A nanobody against the helical surface of FAM136A

The target is the protein FAM136A from the microalga Nannochloropsis gaditana.

Target sequence: MTDPQARLQAAVTTCMDKLDRAYIRKLSKNAYSCMAACHDHSSYTSQDVQQCVGACSTGLQEINALISNELQYFQNRLQRCQQSCEDEVRDTQAKAGGGKPDPSQQAKLQGIYDKCVGKCVDTHLPLVNAMEAKLAGECKKRL

Starting nanobody (VHH) sequence: DVQLQASGGGSVQAGGSLRLSCVASQNIVKDYFMGWYRQVPGSQRERVALIVGKDIIYAGSVEGRFTISRDNAKNSIYLQMNNLKPEDSAVYYCRAYGLSSYWGQGTQVTVSS

Modelled complex:
Amino acid sequence: MTDPQARLQAAVTTCMDKLDRAYIRKLSKNAYSCMAACHDHSSYTSQDVQQCVGACSTGLQEINALISNELQYFQNRLQRCQQSCEDEVRDTQAKAGGGKPDPSQQAKLQGIYDKCVGKCVDTHLPLVNAMEAKLAGECKKRL
Amino acid sequence: DVQLQASGGGSVQAGGSLRLSCVASQNIVKDYFMGWYRQVPGSQRERVALIVGKDIIYAGSVEGRFTISRDNAKNSIYLQMNNLKPEDSAVYYCRAYGLSSYWGQGTQVTVSS
């Protein structure tokens, strides 16, 4: 269980690090520069400055929301795949006559489950590349 | 069989601070996406903060006021909540997710005006 989860975590971490280095840091720098410039207008009231500053982070907040939504979508897909693995175990139990398995049969069923979940990760890892490309495009729109 | 135990909630006056803790029963915090969510009765759970690898994502309503952190050695995550407002009142849940999704029981935060 930990090996498939660790492989998933590594792939997503690499994706987020690439987005951060290529785009997110630049978006953040632009937002802070924007906020600093809001304070250069001698004609602004205090409320005008506050409104100006608030507008500077809109693009970054939109990107953060998009990242969160893409991660949830990706996790939902993996969860459906993992649930299919639970069904495979249940079907295997039923084919063997059902009932409560002894420790040897439980170990066999655990092996079936672990192999199935490993395949879930393997087949869904390419979606991380699609997620990266989509998020990169959204970041570029806002640079 | 993963259990998440959230704690640290309580009552506080507006402008105050609280620190929430979430401890996992197994050594999973380093390998899962970790986060805090909150729920007001009658509403859906709202994302507050996420840790994704080395990156942290906050909801706009809490950015600058809340800080999520992780301690892999203690298998824990935390949420430092500063400058609390009445609208932050909710039950706060920690979550670990990846291949599976696990939720804590929740801890109540109440902010009085």
């Amino acid at each position: 269980m930990t090996d498939p989860q660790a492989r998933l975590q590594a792939a997503v971490t690499t994706c987020m690090d690439k987005l951060d280095r290529a785009y997110i840091r630049k978006l953040s720098k632009n937002a802070y520069s924007c906020m600093a410039a809001c304070h250069d207008h001698s004609s602004y009231t205090s409320q005008d400055v506050q409104q100006c500053v608030g507008a500077c982070s809109t693009g970054l907040q939109e990107i953060n929301a998009l990242i969160s939504n893409e991660l949830q979508y990706f996790q939902n897909r993996l969860q459906r795949c993992q649930q299919s693995c639970e069904d495979e175990v249940r079907d295997t139990q039923a084919k063997a006559g059902g009932g409560k398995p002894d420790p040897s049969q439980q170990a066999k069923l655990q092996g079936i489950y672990d192999k199935c979940v490993g395949k879930c990760v393997d087949t869904h890892l390419p979606l991380v590349n699609a997620m990266e490309a989509k998020l990169a495009g959204e970041c570029k729109k806002r640079l | 069989d993963v259990q998440l135990q959230a704690s640290g909630g309580g009552s506080v006056q507006a402008g105050g601070s609280l620190r929430l803790s979430c401890v996992a029963s197994q050594n999973i915090v380093k390998d899962y996406f970790m986060g805090w969510y909150r729920q007001v009765p009658g509403s859906q759970r709202e994302r507050v903060a996420l840790i994704v690898g080395k990156d942290i994502i906050y909801a706009g309503s809490v950015e600058g006021r809340f800080t999520i952190s992780r301690d892999n050695a203690k298998n824990s995550i935390y949420l430092q909540m500063n400058n609390l407002k009445p609208e932050d009142s909710a039950v706060y849940y920690c979550r670990a997710y990846g291949l599976s999704s696990y939720w804590g029981q929740g801890t109540q935060v109440t902010v009085s005006s």

The site is a helical surface that mixes polar target residues, such as Gln5, Ser68 and Gln75, with nonpolar ones, such as Val12, Met16 and Val117. Numbering runs sequentially along each chain and follows no antibody scheme. All structures and binding outcomes here are computed predictions, not measurements.

The first candidate is F33G/G53N/L99Y. In CDR1, Phe33 rests on target Gln9 and Val12, while Gly53 in CDR2 grazes target Gln9 and Thr13. Leu99 in CDR3 nestles among target Pro4, Gln5, Val117 and Val121. The combination probably impairs binding severely, according to the prediction. No reliable binding arrangement emerges, so the cause is uncertain, though glycine removes a packing ring and tyrosine may crowd the leucine's niche.

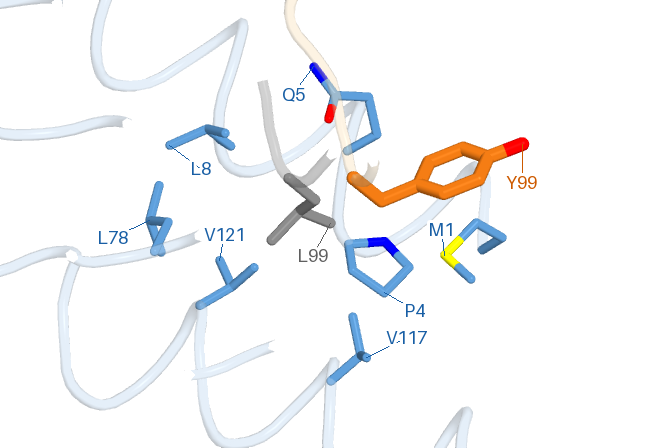
L99Y is overlaid on the earlier pose near target Pro4, Val117 and Val121, with the old side chain gray, the new one orange and target residues blue. Here and below, any dashes link polar atoms that lie close in one sampled model; only those that persist from model to model count as bonds in the text.

K30R/D31L alters CDR1, where Lys30 brushes target Gln9 and the Asp31 backbone hydrogen-bonds to target Gln5. In the model, the pair seems to hurt binding badly. The nanobody cannot be placed with confidence. Leucine could in principle keep a backbone bond, so the old contacts do not explain the loss.

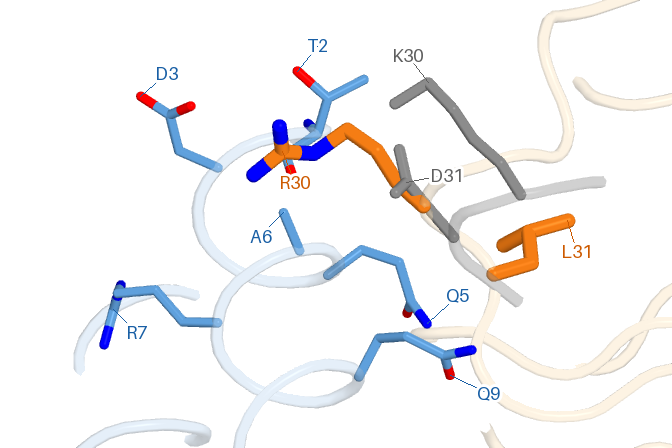
K30R/D31L is overlaid on the earlier pose near target Gln5, Ala6 and Gln9.

I57V/L99R shortens CDR2's Ile57, which lies against target Asn64 and Ile67, and replaces Leu99 beside the target's valines. This variant is predicted to bind far less avidly than the starting design, which remains the best so far. It has no dependable pose. A charge in a largely nonpolar niche is a plausible cause, although the smaller valine may contribute.

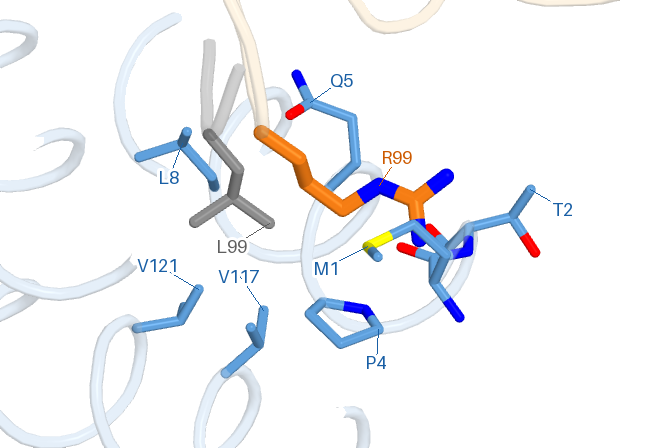
L99R is overlaid on the earlier pose near target Leu8, Val117 and Val121.

K54Q/S100Y changes two lightly engaged residues: Lys54 in CDR2 skims target Thr13, and Ser100 in CDR3 skims target Gln75 and Gln82. The prediction is that the pair probably improves binding. Gln54 stays marginal, whereas Tyr100 lies against target Gln82 and hydrogen-bonds to target Tyr113. Its ring and far-reaching hydroxyl may explain the gain, though neither substitution is tested alone. Both are carried forward.

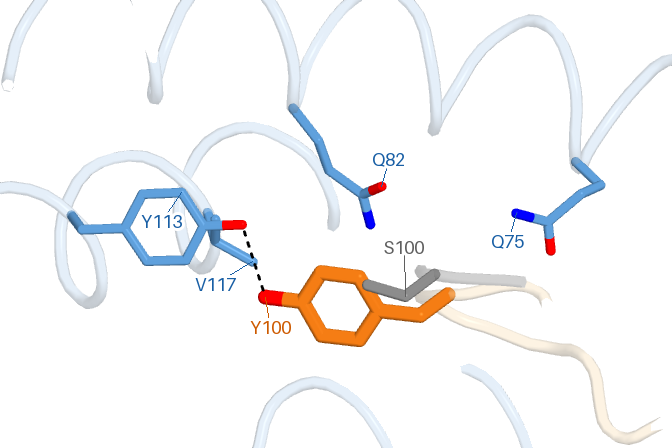
S100Y is shown with target Gln75, Gln82, Tyr113 and Val117.

G98T/Y100H replaces that tyrosine along with CDR3's Gly98, whose backbone hydrogen-bonds to target Gln75. These substitutions seem to hurt predicted binding greatly. Thr98 keeps the backbone bond and adds a hydrogen bond to target Gln5, while His100 still meets target Gln82 but loses the bond to Tyr113. Histidine may be too short, or threonine may strain the loop.

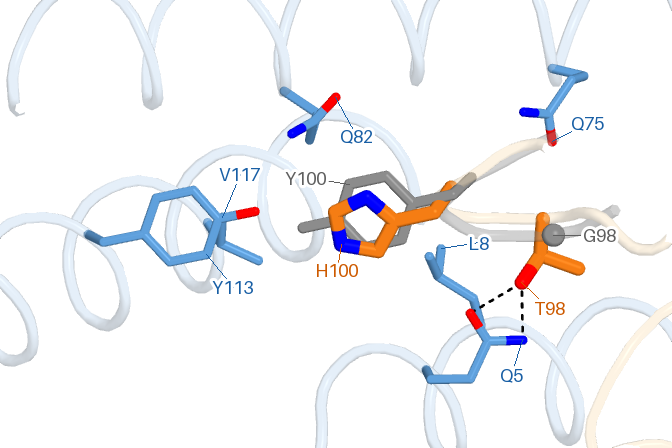
G98T/Y100H is shown with target Gln5, Gln75, Gln82 and Tyr113.

R95L/G98F, also in CDR3, removes the arginine that hydrogen-bonds to target Gln72 and the glycine bonded to target Gln75. The variant is expected to bind much less avidly than the best design so far. Its placement is uncertain. Leucine cannot supply the arginine's hydrogen bond, and a phenyl ring may not fit where glycine sits.

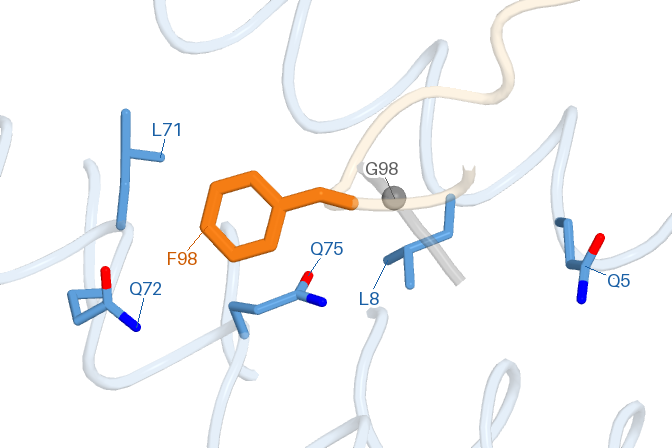
G98F is shown with target Gln5, Leu8, Leu71 and Gln75.

L50T/Y100S changes CDR2's Leu50, which leans on target Ser68, and withdraws the tyrosine from target Gln82 and Tyr113. As modelled, this probably weakens binding sharply. Ser100 hydrogen-bonds to target Tyr113, but Thr50 makes no lasting contact. The nanobody shifts, separating its Val52 from target Met16 and its Ile57 from target Asn64. The larger side chains may help hold it in register.

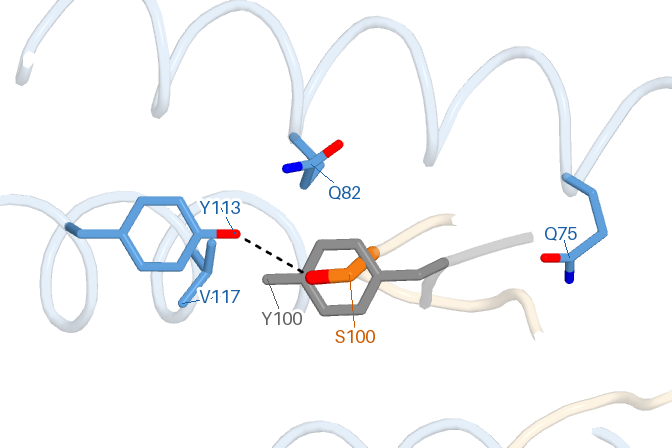
Y100S is shown with target Gln75, Gln82 and Tyr113.

L50R/S101E puts charges at Leu50, against target Ser68, and at CDR3's Ser101, against target Gln75. The pair seems very harmful to computed binding. No trustworthy complex results, perhaps because long, charged side chains are costly to bury against these uncharged partners.

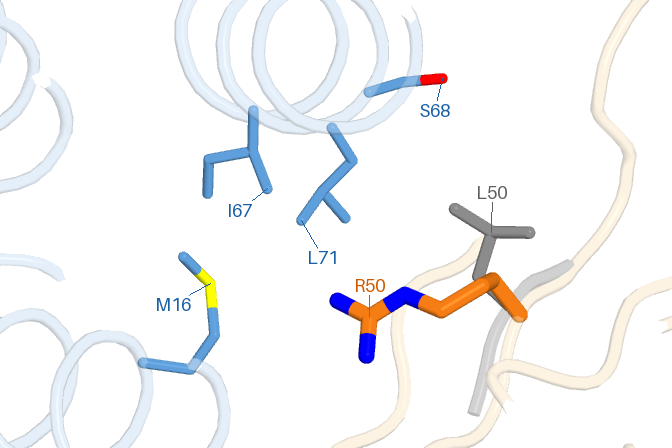
L50R is overlaid on the earlier pose near target Met16, Ile67, Ser68 and Leu71.

F33Y/G53Y adds a hydroxyl to the ring on target Gln9 and Val12, and a whole ring to the glycine near target Gln9 and Thr13. This variant is predicted to bind far less avidly than the best design so far. It finds no convincing pose, possibly because the tyrosines crowd the same stretch of helix.

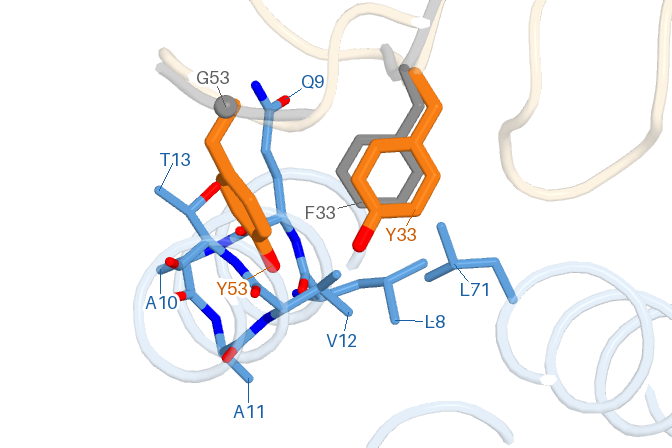
F33Y/G53Y is overlaid on the earlier pose near target Gln9, Val12 and Thr13.

Y32N/Y97S replaces CDR1's Tyr32, which covers target Gln5, and CDR3's Tyr97, which covers target Leu71 and Gln75. By the computation, this probably impairs binding severely. The new contacts are unresolved, but small polar residues plausibly give up too much packing surface.

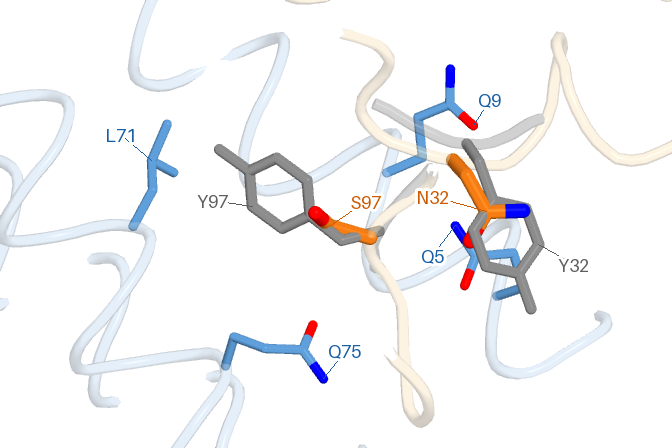
Y32N/Y97S is overlaid on the earlier pose near target Gln5, Gln9, Leu71 and Gln75.

F33I/D55F/Y97I revisits Phe33, on target Gln9 and Val12, and Tyr97, on target Leu71 and Gln75. It also replaces CDR2's Asp55, which touches target Met16 close to the like-charged Asp20. The trio seems to help predicted binding. Ile33 meets target Leu71, Ile97 keeps target Gln75, and Phe55 spreads over target Met16, Asp20, Ile24 and Ile67. Trading charge repulsion for nonpolar packing is a likely benefit, though the isoleucines may share the credit. All three are carried forward.

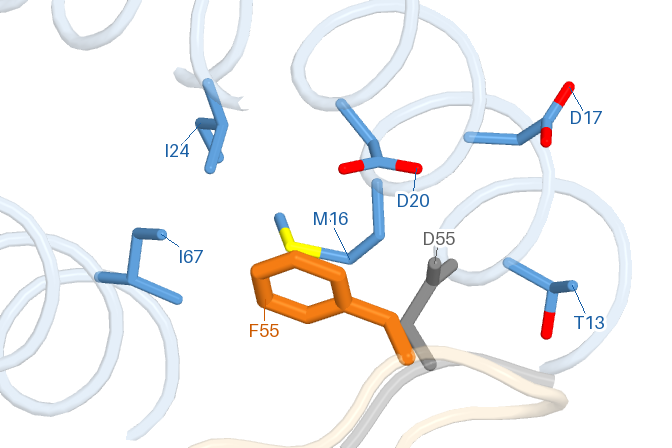
D55F is shown with target Met16, Asp20, Ile24 and Ile67.

I56P/Y58L alters CDR2, where Ile56 has no persistent target contact and Tyr58 only brushes target Gln61 and Asn64. The variant is expected to bind more avidly than the best design so far, and takes its place. Pro56 and Leu58 hardly engage the target, but contacts change elsewhere. Asp31 meets target Ala6, and the backbones of Tyr32 and Ile33 hydrogen-bond to target Gln9. Meanwhile, Ile33 leaves target Leu71, Phe55 leaves target Ile67, and Arg95 loses its bond to target Gln72. The benefit appears indirect, perhaps through a reshaped loop that seats CDR1 better.

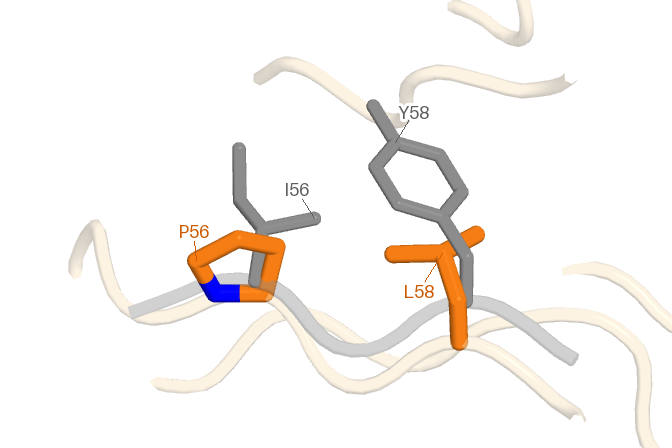
I56P/Y58L is shown with no target residue close enough to draw.

I33V/G98D/Y100D trims Ile33, now bonded through its backbone to target Gln9. It also places acids at Gly98, which lightly touches target Gln5, Gln75, Leu78 and Gln79, and at Tyr100, on target Gln82 and Tyr113. The set seems to hurt modelled binding badly. No reliable pose remains. Burying neighbouring carboxylates and losing the ring could both be costly.

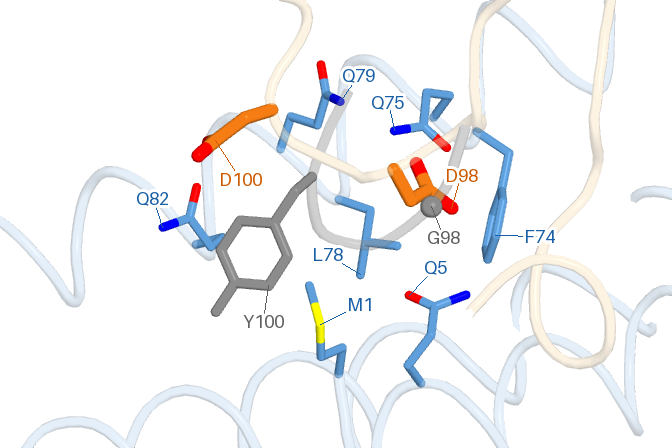
G98D/Y100D is overlaid on the earlier pose near target Gln75, Leu78 and Gln82.

F55L/G98Y/L99Y shrinks Phe55, on target Met16, Asp20 and Ile24, and enlarges the lightly engaged Gly98 and its neighbour Leu99, whose niche now includes target Leu8 and Leu78. This variant is predicted to bind far less avidly than the best design so far. Its contacts cannot be assigned, but adjacent tyrosines may overfill the space available to CDR3.

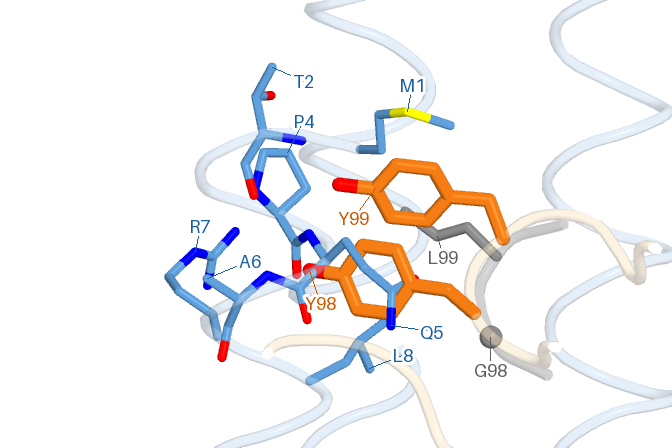
G98Y/L99Y is overlaid on the earlier pose near target Pro4, Gln5 and Leu8.

Y32F/F55N/I97Y changes Tyr32, at target Gln5 and Gln9, Phe55, on the patch around target Met16, and Ile97, on target Gln75. In the prediction, it probably impairs binding. Phe32 and Tyr97 preserve their positions' contacts, and Arg95 regains its bond to target Gln72. Asn55 keeps target Met16 and hydrogen-bonds to target Asp17, but gives up Asp20 and Ile24. The added hydrogen bonds apparently do not repay the lost packing.

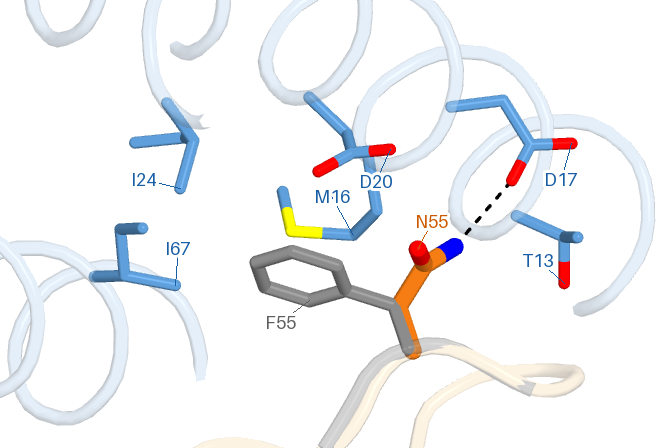
F55N is shown with target Met16, Asp17, Asp20 and Ile24.

The best design overall carries F33I/K54Q/D55F/I56P/Y58L/Y97I/S100Y. It has a confidently modelled interface and is predicted to bind far better than the start.

Final sequence: DVQLQASGGGSVQAGGSLRLSCVASQNIVKDYIMGWYRQVPGSQRERVALIVGQFPILAGSVEGRFTISRDNAKNSIYLQMNNLKPEDSAVYYCRAIGLYSYWGQGTQVTVSS

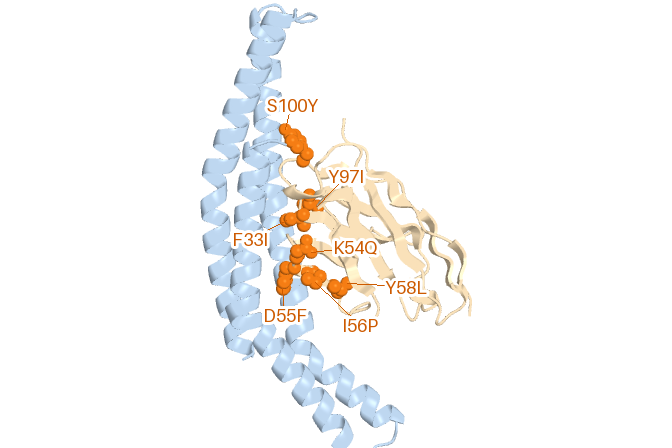
The final complex is shown with the target pale blue, the binder pale orange and side chains that differ from the start as orange spheres.

The predictions favor a binder that lays uncharged, mostly nonpolar side chains along these helices. In CDR3, that means leucine at 99 among target Pro4, Leu8, Leu78, Val117 and Val121, tyrosine at 100 reaching target Gln82 and Tyr113, isoleucine at 97 on target Gln75, and glycine at 98. In CDR2, they favor phenylalanine at 55 over target Met16 and Ile24, supported by packing from Leu50, Val52 and Ile57, with Pro56 and Leu58 largely out of contact. CDR1 supplies backbone hydrogen bonds to target Gln5 and Gln9, and framework Arg47 bonds to target Asn69 and Gln72.

The predictions disfavor added bulk or charge at binder positions 98 and 99, polar residues at 50 and 55, and loss of the tyrosine at 100. Because every candidate combines substitutions, these preferences remain inferences about each position.